Engineer: The target is a DUF2383 domain-containing protein from Rhodobacterales, with this sequence: MPVDTHDTTAALSQLATDIVDIIKGYEVMEKRADGDLRPIAQRLHALHEAHAAELMTVMEEMGGRPEDTGSMMGAVNQAVAAGRGWFDALDHSTLPWILTGEQRLLHSYDGALAAAETRPELQEILLDQRAALEAQIHALRKG

The starting minibinder is: SPPPTRDDILFEDILVLAKIVFGSVSREQVEALYERLLAENGVDPETASPDEIREFRNAFLRQFRREYQ

This is the structural model for those sequences.
């Protein structure tokens, strides 16, 4: 097996793991978010779910094990919601912290892009996902 | 199973925020800092006001960044 294919799969798996972790966080945060933060969390959550689903498809097309991709989708679907918060709602002041985390995820995309140098179709997907996330971060900082 | 306490809820909220903000974090590290800061700041989750909880969460995130990032 070519070493490049193995390295690319590992980098995609790491990016997918990072996105799944964020998705698990957003599933809980939506229930805690108040006011303007809730629709923001919902939009970021939907974006990450769409991106994770696309990556899982790509990993399967690269010969990834069905168990690996099914396990990641299972983890997303089985994310455990925290108990109810009745006085600890998250408000808009939490947004700068959330954006710090989203900015860190852009570095995970940069890592995956480096590992995909020899795969132009995969690079296009990763660049598009990265650009969509970066646009959301930019829009939320302005407004 | 019994319903979560306010301490359980606050801890899980902080763990979720830490994962969103800092990525892959150790539950054990989050829990240890959480317990330490509650004691140091004299915060009782069962009686704390919403403002006290918000301030505690921000203090936690700042301190976790300082110690682990």
């Amino acid at each position: 097996m070519p070493v490049d294919t193995h390295d690319t799969t590992a980098a995609l798996s790491q990016l997918a793991t990072d996105i799944v972790d964020i998705i698990k966080g957003y599933e809980v945060m939506e229930k805690r978010a108040d006011g303007d933060l809730r629709p923001i969390a919902q939009r970021l959550h939907a974006l990450h779910e769409a991106h994770a689903a696309e990556l899982m498809t790509v990993m399967e097309e690269m010969g990834g094990r069905p168990e690996d991709t099914g396990s990641m989708m299972g983890a997303v679907n089985q994310a455990v919601a925290a108990g109810r918060g009745w006085f600890d709602a998250l408000d808009h002041s939490t947004l700068p912290w959330i954006l710090t985390g989203e900015q860190r995820l852009l570095h995970s995309y940069d890592g995956a892009l480096a590992a995909a140098e020899t795969r132009p179709e995969l690079q296009e997907i990763l660049l598009d996902q990265r650009a969509a996330l970066e646009a959301q971060i930019h829009a939320l900082r302005k407004g | 199973s019994p319903p979560p306490t306010r301490d359980d809820i606050l801890f899980e909220d902080i763990l979720v925020l830490a994962k969103i903000v800092f990525g892959s974090v150790s539950r054990e590290q989050v829990e240890a800092l959480y317990e330490r800061l509650l004691a140091e700041n004299g915060v009782d989750p069962e009686t704390a006001s919403p403002d006290e909880i918000r301030e505690f969460r921000n203090a936690f995130l700042r301190q976790f960044r300082r110690e682990y990032q």

Analyst: All structures and effects here are computed predictions, with no binding measurements behind them.

Engineer: The first step is F22D. The binder's F22, in helix 1, only grazes target W97 and R104. Is the change likely to strengthen binding?

Analyst: No, it probably weakens it greatly. The variant has no reliable predicted placement on the target. Since the ring makes so little contact, it may matter more to the binder's own packing, where a small, charged aspartate would be a poor substitute.

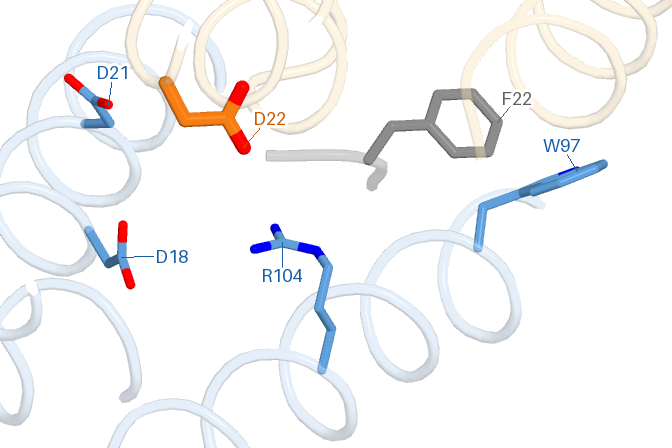
F22D laid onto the parent's pose near target D18, D21, W97 and R104, with the old side chain gray, the new one orange and target residues blue. Here and below, any dashes link polar atoms that lie close in one sampled model; the text follows the consensus of the predictions, so the two can differ.

Engineer: The binder's V21 rests against target W97 and T100, and its backbone hydrogen-bonds to R104. How does V21P look for binding?

Analyst: Poor; predicted binding deteriorates sharply. Proline keeps those contacts, but the binder shifts and loses its links from I20, R54 and N58 to target R104, D91 and W97, respectively. Proline lacks the amide hydrogen a helix needs, so it may distort this part of helix 1.

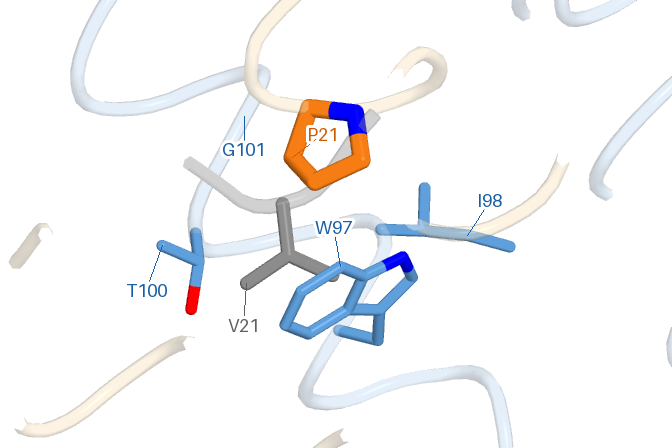
V21P with target W97, I98, T100 and G101.

Engineer: Does V21Q, replacing that same valine against target W97 and T100, bind more tightly or more loosely than the parent sequence?

Analyst: Far more loosely, by prediction, and no convincing pose emerges. Glutamine is longer and polar, which probably suits the spot beside the target's tryptophan less well than a compact hydrocarbon does.

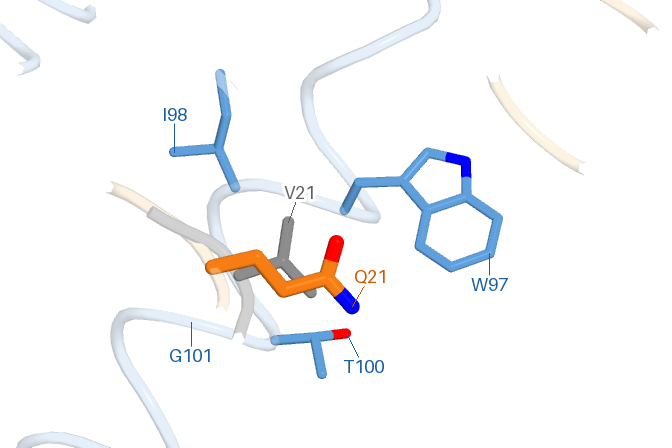
V21Q with target W97, I98, T100 and G101.

Engineer: In helix 3, the binder's L61 also leans on target W97. Does L61V give the target a stronger partner?

Analyst: No, a much weaker one is predicted. Valine still touches W97, so the contacts alone don't explain it. It is shorter than leucine and less comfortable in a helix, and may cover the ring less well.

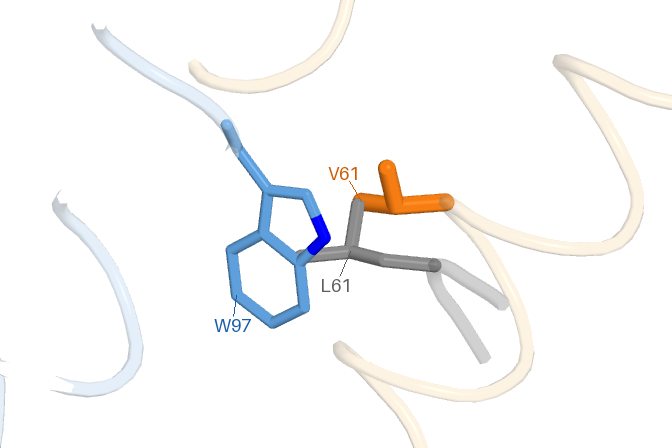
L61V with target W97.

Engineer: The binder's R57, in helix 3, hydrogen-bonds to the backbone of target A89 and lies against L90. Is binding better with R57Y?

Analyst: No, it is expected to be much worse, and the complex can't be placed with confidence. A rigid ring probably cannot reproduce the flexible reach and hydrogen bonding that arginine offers this target loop.

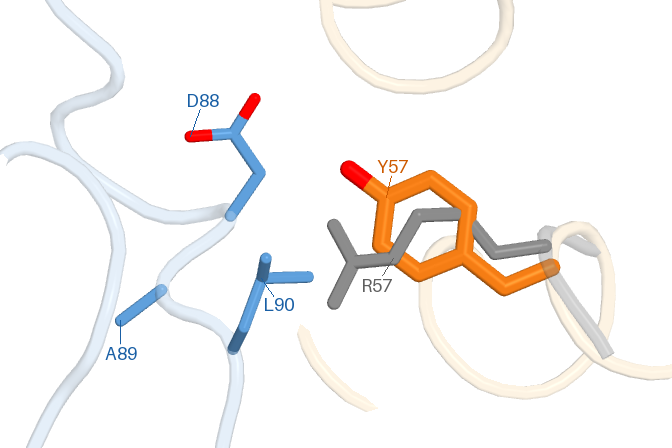
R57Y laid onto the parent's pose, with target D88, A89 and L90.

Engineer: The binder's A18, in helix 1, has no lasting contact with the target. Any binding benefit from A18V?

Analyst: Yes, a predicted benefit, so A18V enters the parent sequence. Valine makes no steady contact either, but the binder's I9 now meets target V80, and its K19 meets M73. The effect looks indirect, perhaps through packing within the binder that adjusts how helix 1 sits.

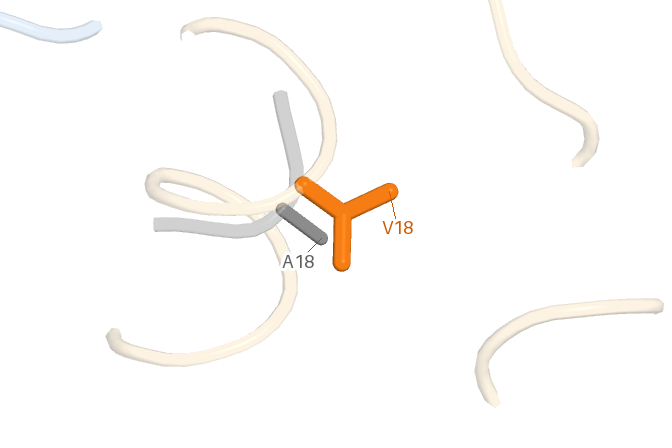
A18V, with no target residue close enough to draw.

Engineer: The binder's I53, in helix 3, likewise makes no steady contact. Is I53L likely to strengthen binding?

Analyst: No, it probably weakens it. Leucine reaches target F87, but the binder's I9 and E12 lose target V80, and E12 also loses N77. In this parent sequence, the gain in helix 3 may come at the expense of helix 1.

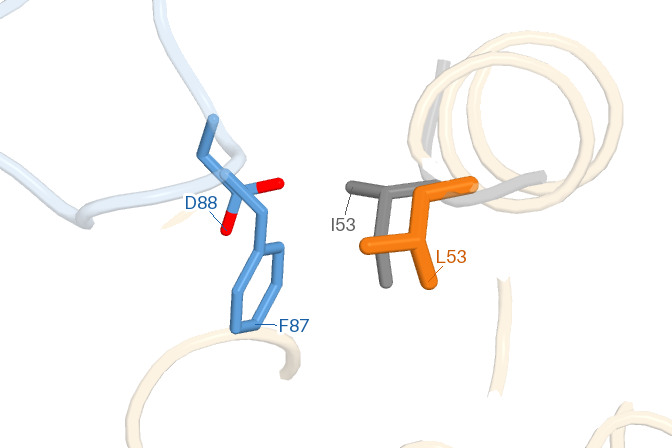
I53L with target F87 and D88.

Engineer: Back to the binder's V21, against target W97 and T100. How does V21E look?

Analyst: Poor, with a large predicted loss and no dependable pose. Target R104 is nearby, but a negative charge evidently gains too little from it. With proline and glutamine also faring badly, the position seems to want a compact, nonpolar side chain that leaves the backbone undisturbed.

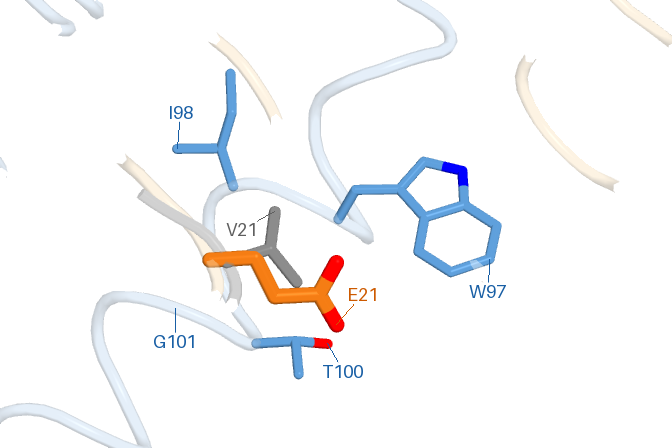
V21E with target W97, I98, T100 and G101.

Engineer: I53M replaces the binder's isoleucine that stays clear of the target. Is binding tighter or looser?

Analyst: Looser, in the prediction. Methionine reaches target F87, as leucine does, while the binder's P4 and I9 lose target V80 and its E12 loses N77. The same trade may be at work; touching F87 is not enough in itself.

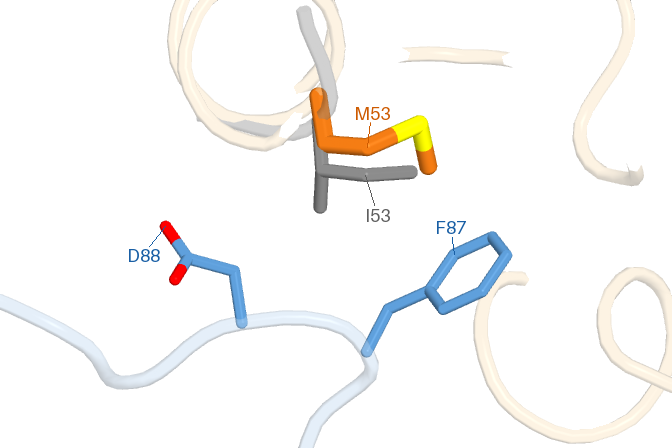
I53M with target F87 and D88.

Engineer: Does L61N, replacing the binder's leucine on target W97, make a stronger partner?

Analyst: No, a far weaker one is expected. Asparagine still touches W97, and the binder's L17 and V18 join it there, but contacts with target V80 and N77 disappear. Taken with the valine result, this suggests that the position needs both leucine's length and its nonpolar surface.

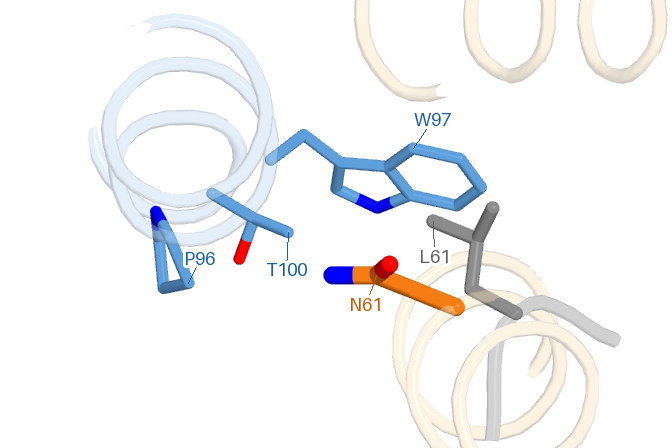
L61N with target P96, W97 and T100.

Engineer: The binder's V16, in helix 1, sits against target G25, V28 and V76. Does it bind better with V16A?

Analyst: Yes, better by prediction, and V16A joins A18V in the parent sequence. Alanine keeps G25 and V28 but gives up V76, and other contacts with target V80 and N77 go too. Meanwhile the binder's I20 gains target Y26 and I98. A smaller side chain may let the helix settle closer and seat I20 more deeply. Losing V80 and N77 is therefore not always costly, which weakens it as an explanation for the earlier setbacks.

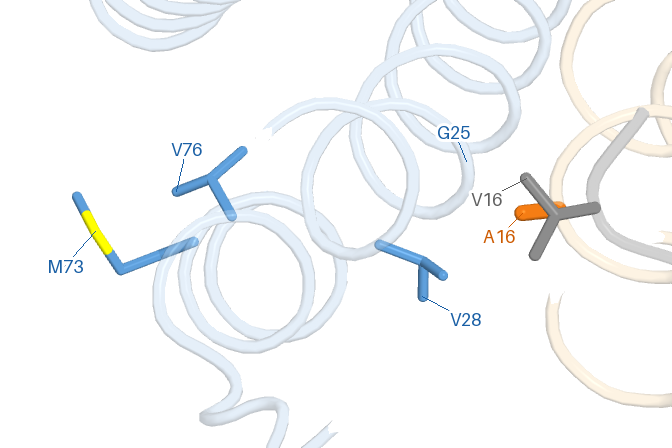
V16A with target G25, V28, M73 and V76.

Engineer: The binder's I20 now nestles among target G25, Y26, M29 and I98, with a backbone hydrogen bond to R104. Any benefit from I20F?

Analyst: None; it is a major predicted liability. Phenylalanine keeps those contacts and adds target I22 and G101, but the binder's A16 comes off target G25 and V28, and its D13 no longer presses on R32. With the rest unchanged, the larger ring may prop the helix away from the target.

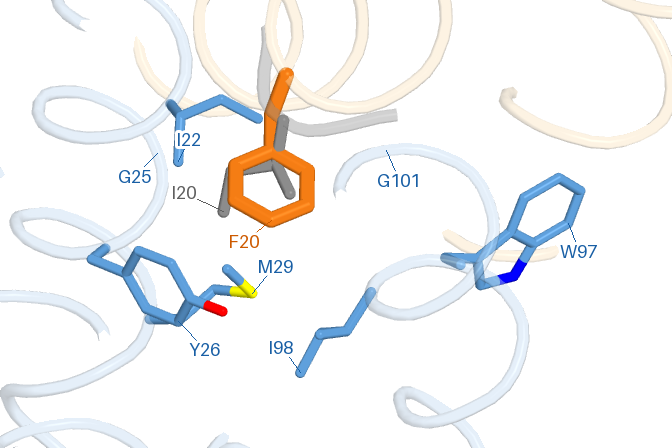
I20F with target I22, G25, Y26, M29, W97, I98 and G101.

Engineer: Next is S26T+I53L. The binder's S26 is in a loop with no steady target contact, and its I53 now touches target F87 and D88. Is the pair likely to strengthen binding?

Analyst: Yes, likely, and both changes enter the parent sequence. T26 makes no steady contact, and L53 rests on target F87. The binder's R54 gains a hydrogen bond to the backbone of target D88, its D13 meets L90 and its I20 meets I22, though some packing elsewhere is lost. I53L alone was unfavorable before V16A, so the difference could come from S26T, the altered background or both. Neither change can take the credit alone.

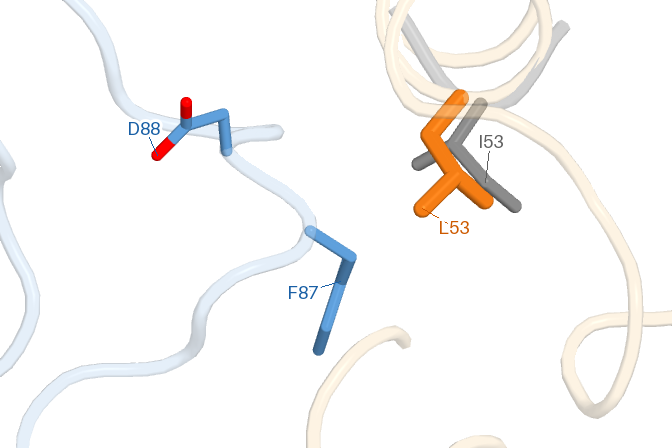
I53L with target F87 and D88.

Engineer: The binder's D13, in helix 1, forms a salt bridge with target R32 and touches L90. How does D13Q look?

Analyst: Poor; computed binding declines. Glutamine keeps L90 but loses the salt bridge, and the binder's R6 and K19 also shed contacts. The negative charge opposite target R32 probably helps hold this helix in place.

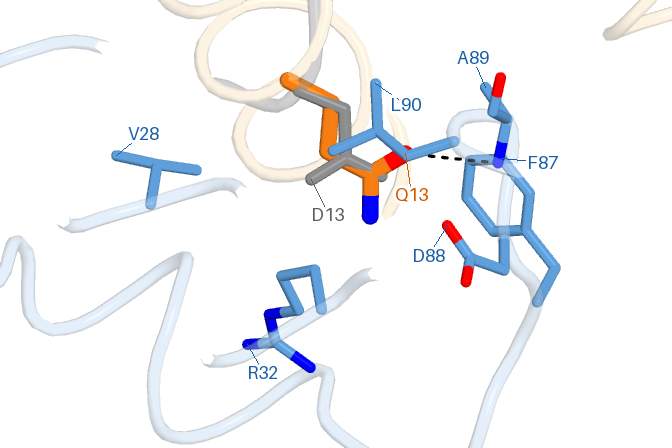
D13Q with target V28, R32, F87, D88, A89 and L90.

Engineer: The binder's F22 just brushes target R104. Does F22N bind more tightly or more loosely?

Analyst: More loosely, the prediction says. Asparagine makes its own hydrogen bond to target R104, but the backbones of the binder's I20 and V21 lose theirs. Together with F22D, this suggests that the ring supports the shape of the helix end that R104 holds.

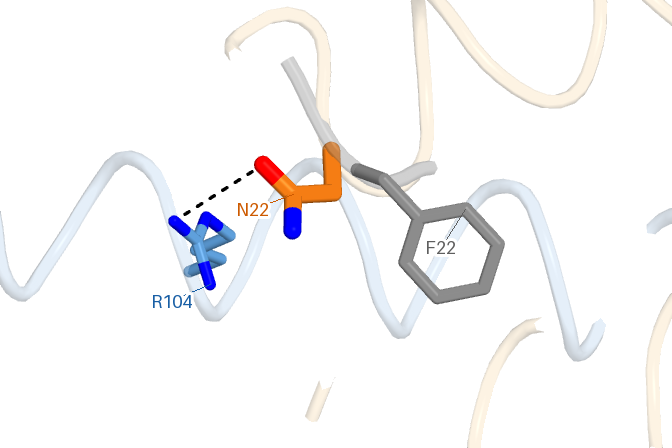
F22N with target R104.

Engineer: In this parent sequence, the binder's I20 touches target I22, G25, Y26, M29 and I98, and its backbone still bonds to R104. Does I20F make a stronger partner here?

Analyst: No, a much weaker one is predicted again. The ring adds target G101, but the pose moves. The binder's D13 loses its salt bridge to target R32, and its R6 and I9 leave F87. Extra bulk here seems to unsettle contacts far along the helix.

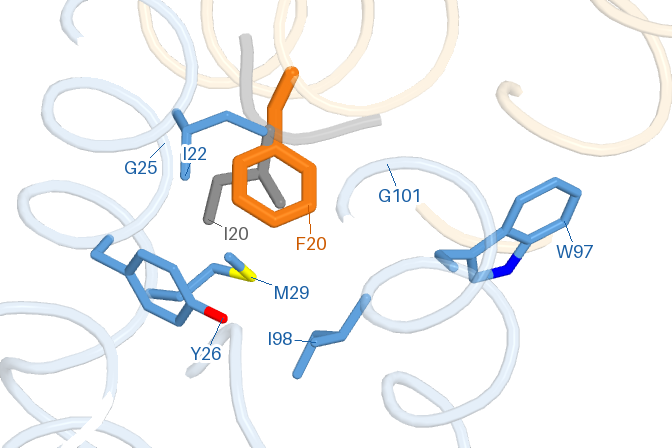
I20F with target I22, G25, Y26, M29, W97, I98 and G101.

Engineer: Now I20F+R57F. The binder's I20 fills that same pocket, while its R57 forms a salt bridge with target D91 and hydrogen-bonds to S93, T94 and the backbone of A89. Is binding better with the pair?

Analyst: No, it is predicted to be about the same, so the parent sequence stays. F20 again adds target G101, while F57 trades the polar bonds for packing on target A89 and L90. The binder's A16 loses target G25 and V28, and its D13 and L17 gain V28. Since I20F alone is so costly, R57F appears to offset it, perhaps by allowing a fit that accommodates both rings.

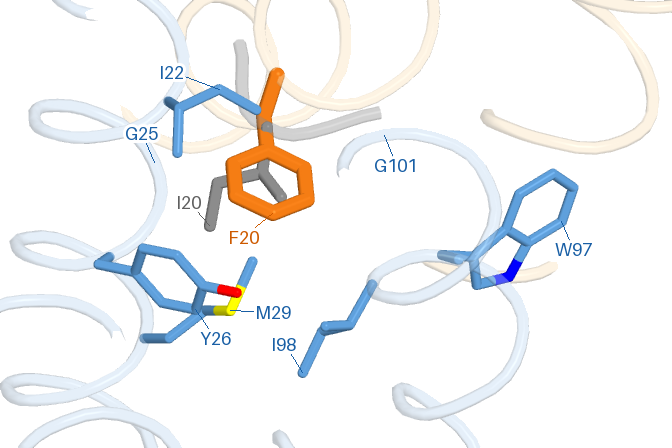
I20F with target I22, G25, Y26, M29, W97, I98 and G101.

Engineer: Any benefit from R57F alone, replacing the binder's arginine bonded to target A89, D91, S93 and T94?

Analyst: None; the predicted penalty is large. The ring lies on target W86 and L90, the polar bonds vanish, and the binder shifts, taking its R6 and I9 off target F87. As with tyrosine, a lone aromatic swap seems unable to replace those bonds. I20F and R57F each do badly alone yet break even together, so their effects do not simply add.

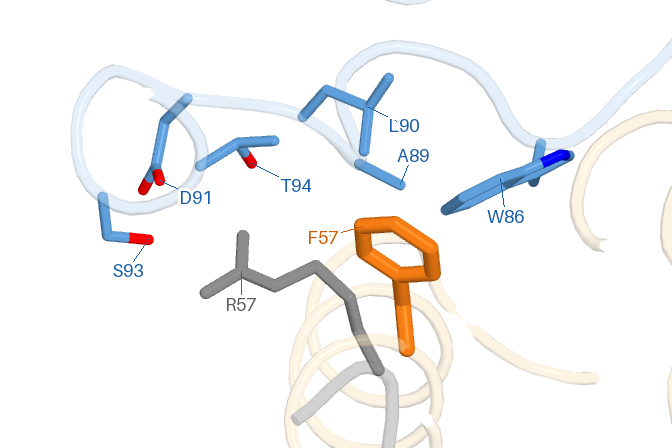
R57F with target W86, A89, L90, D91, S93 and T94.

Engineer: Consider K19N+R57F. The binder's K19, in helix 1, lies against target K24 and G25, and its R57 has those same polar bonds. Is this pair likely to strengthen binding?

Analyst: No, it probably weakens it, though less than R57F alone. N19 only skims target D21, I22, K24, G25 and R104, while F57 rests on A89 and L90. The binder's E12 gains a salt bridge with target R32, and its S24 a hydrogen bond to target D21. These may partly repay the loss of the arginine.

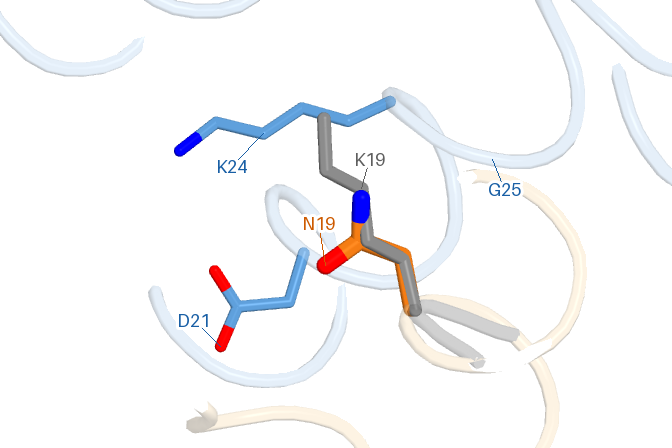
K19N with target D21, K24 and G25.

Engineer: Which design comes out best overall?

Analyst: The one carrying V16A+A18V+S26T+I53L. It is predicted to bind far better than the start, with a confidently modelled interface. Its sequence is: SPPPTRDDILFEDILALVKIVFGSVTREQVEALYERLLAENGVDPETASPDELREFRNAFLRQFRREYQ

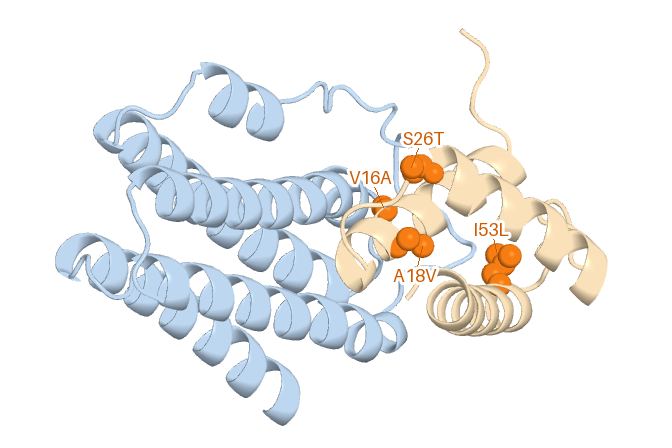
The whole final complex, with the target pale blue, the binder pale orange and side chains that differ from the start as orange spheres.

Engineer: What does this target want from a binder?

Analyst: The predictions favor closely fitting nonpolar side chains held in place by polar bonds. In the binder's helix 1, that means a small alanine at 16 against target G25 and V28, isoleucine at 20 in the pocket around Y26, M29 and I98, and valine at 21 on W97. The backbone at 20 and 21 should stay available to target R104, and an aspartate at 13 should face R32. The binder's V18 and F22 are favored too, probably as internal support.

In helix 3, they favor leucine at 61 on target W97, which the binder's N58, R62 and R65 also contact. Arginine at 57 ties into the target's stretch from A89 to T94, with the binder's R54 sharing D91. The binder's L53, favored here in company with T26, joins its R6, I9 and L10 around target F87.

They argue against proline or polar side chains at binder position 21, shorter ones at 61, small polar ones at 22, removing the charge at 13, and an aromatic swap at 20 or 57 alone. A new contact can cost better ones elsewhere, so each change needs judging in the sequence that will carry it.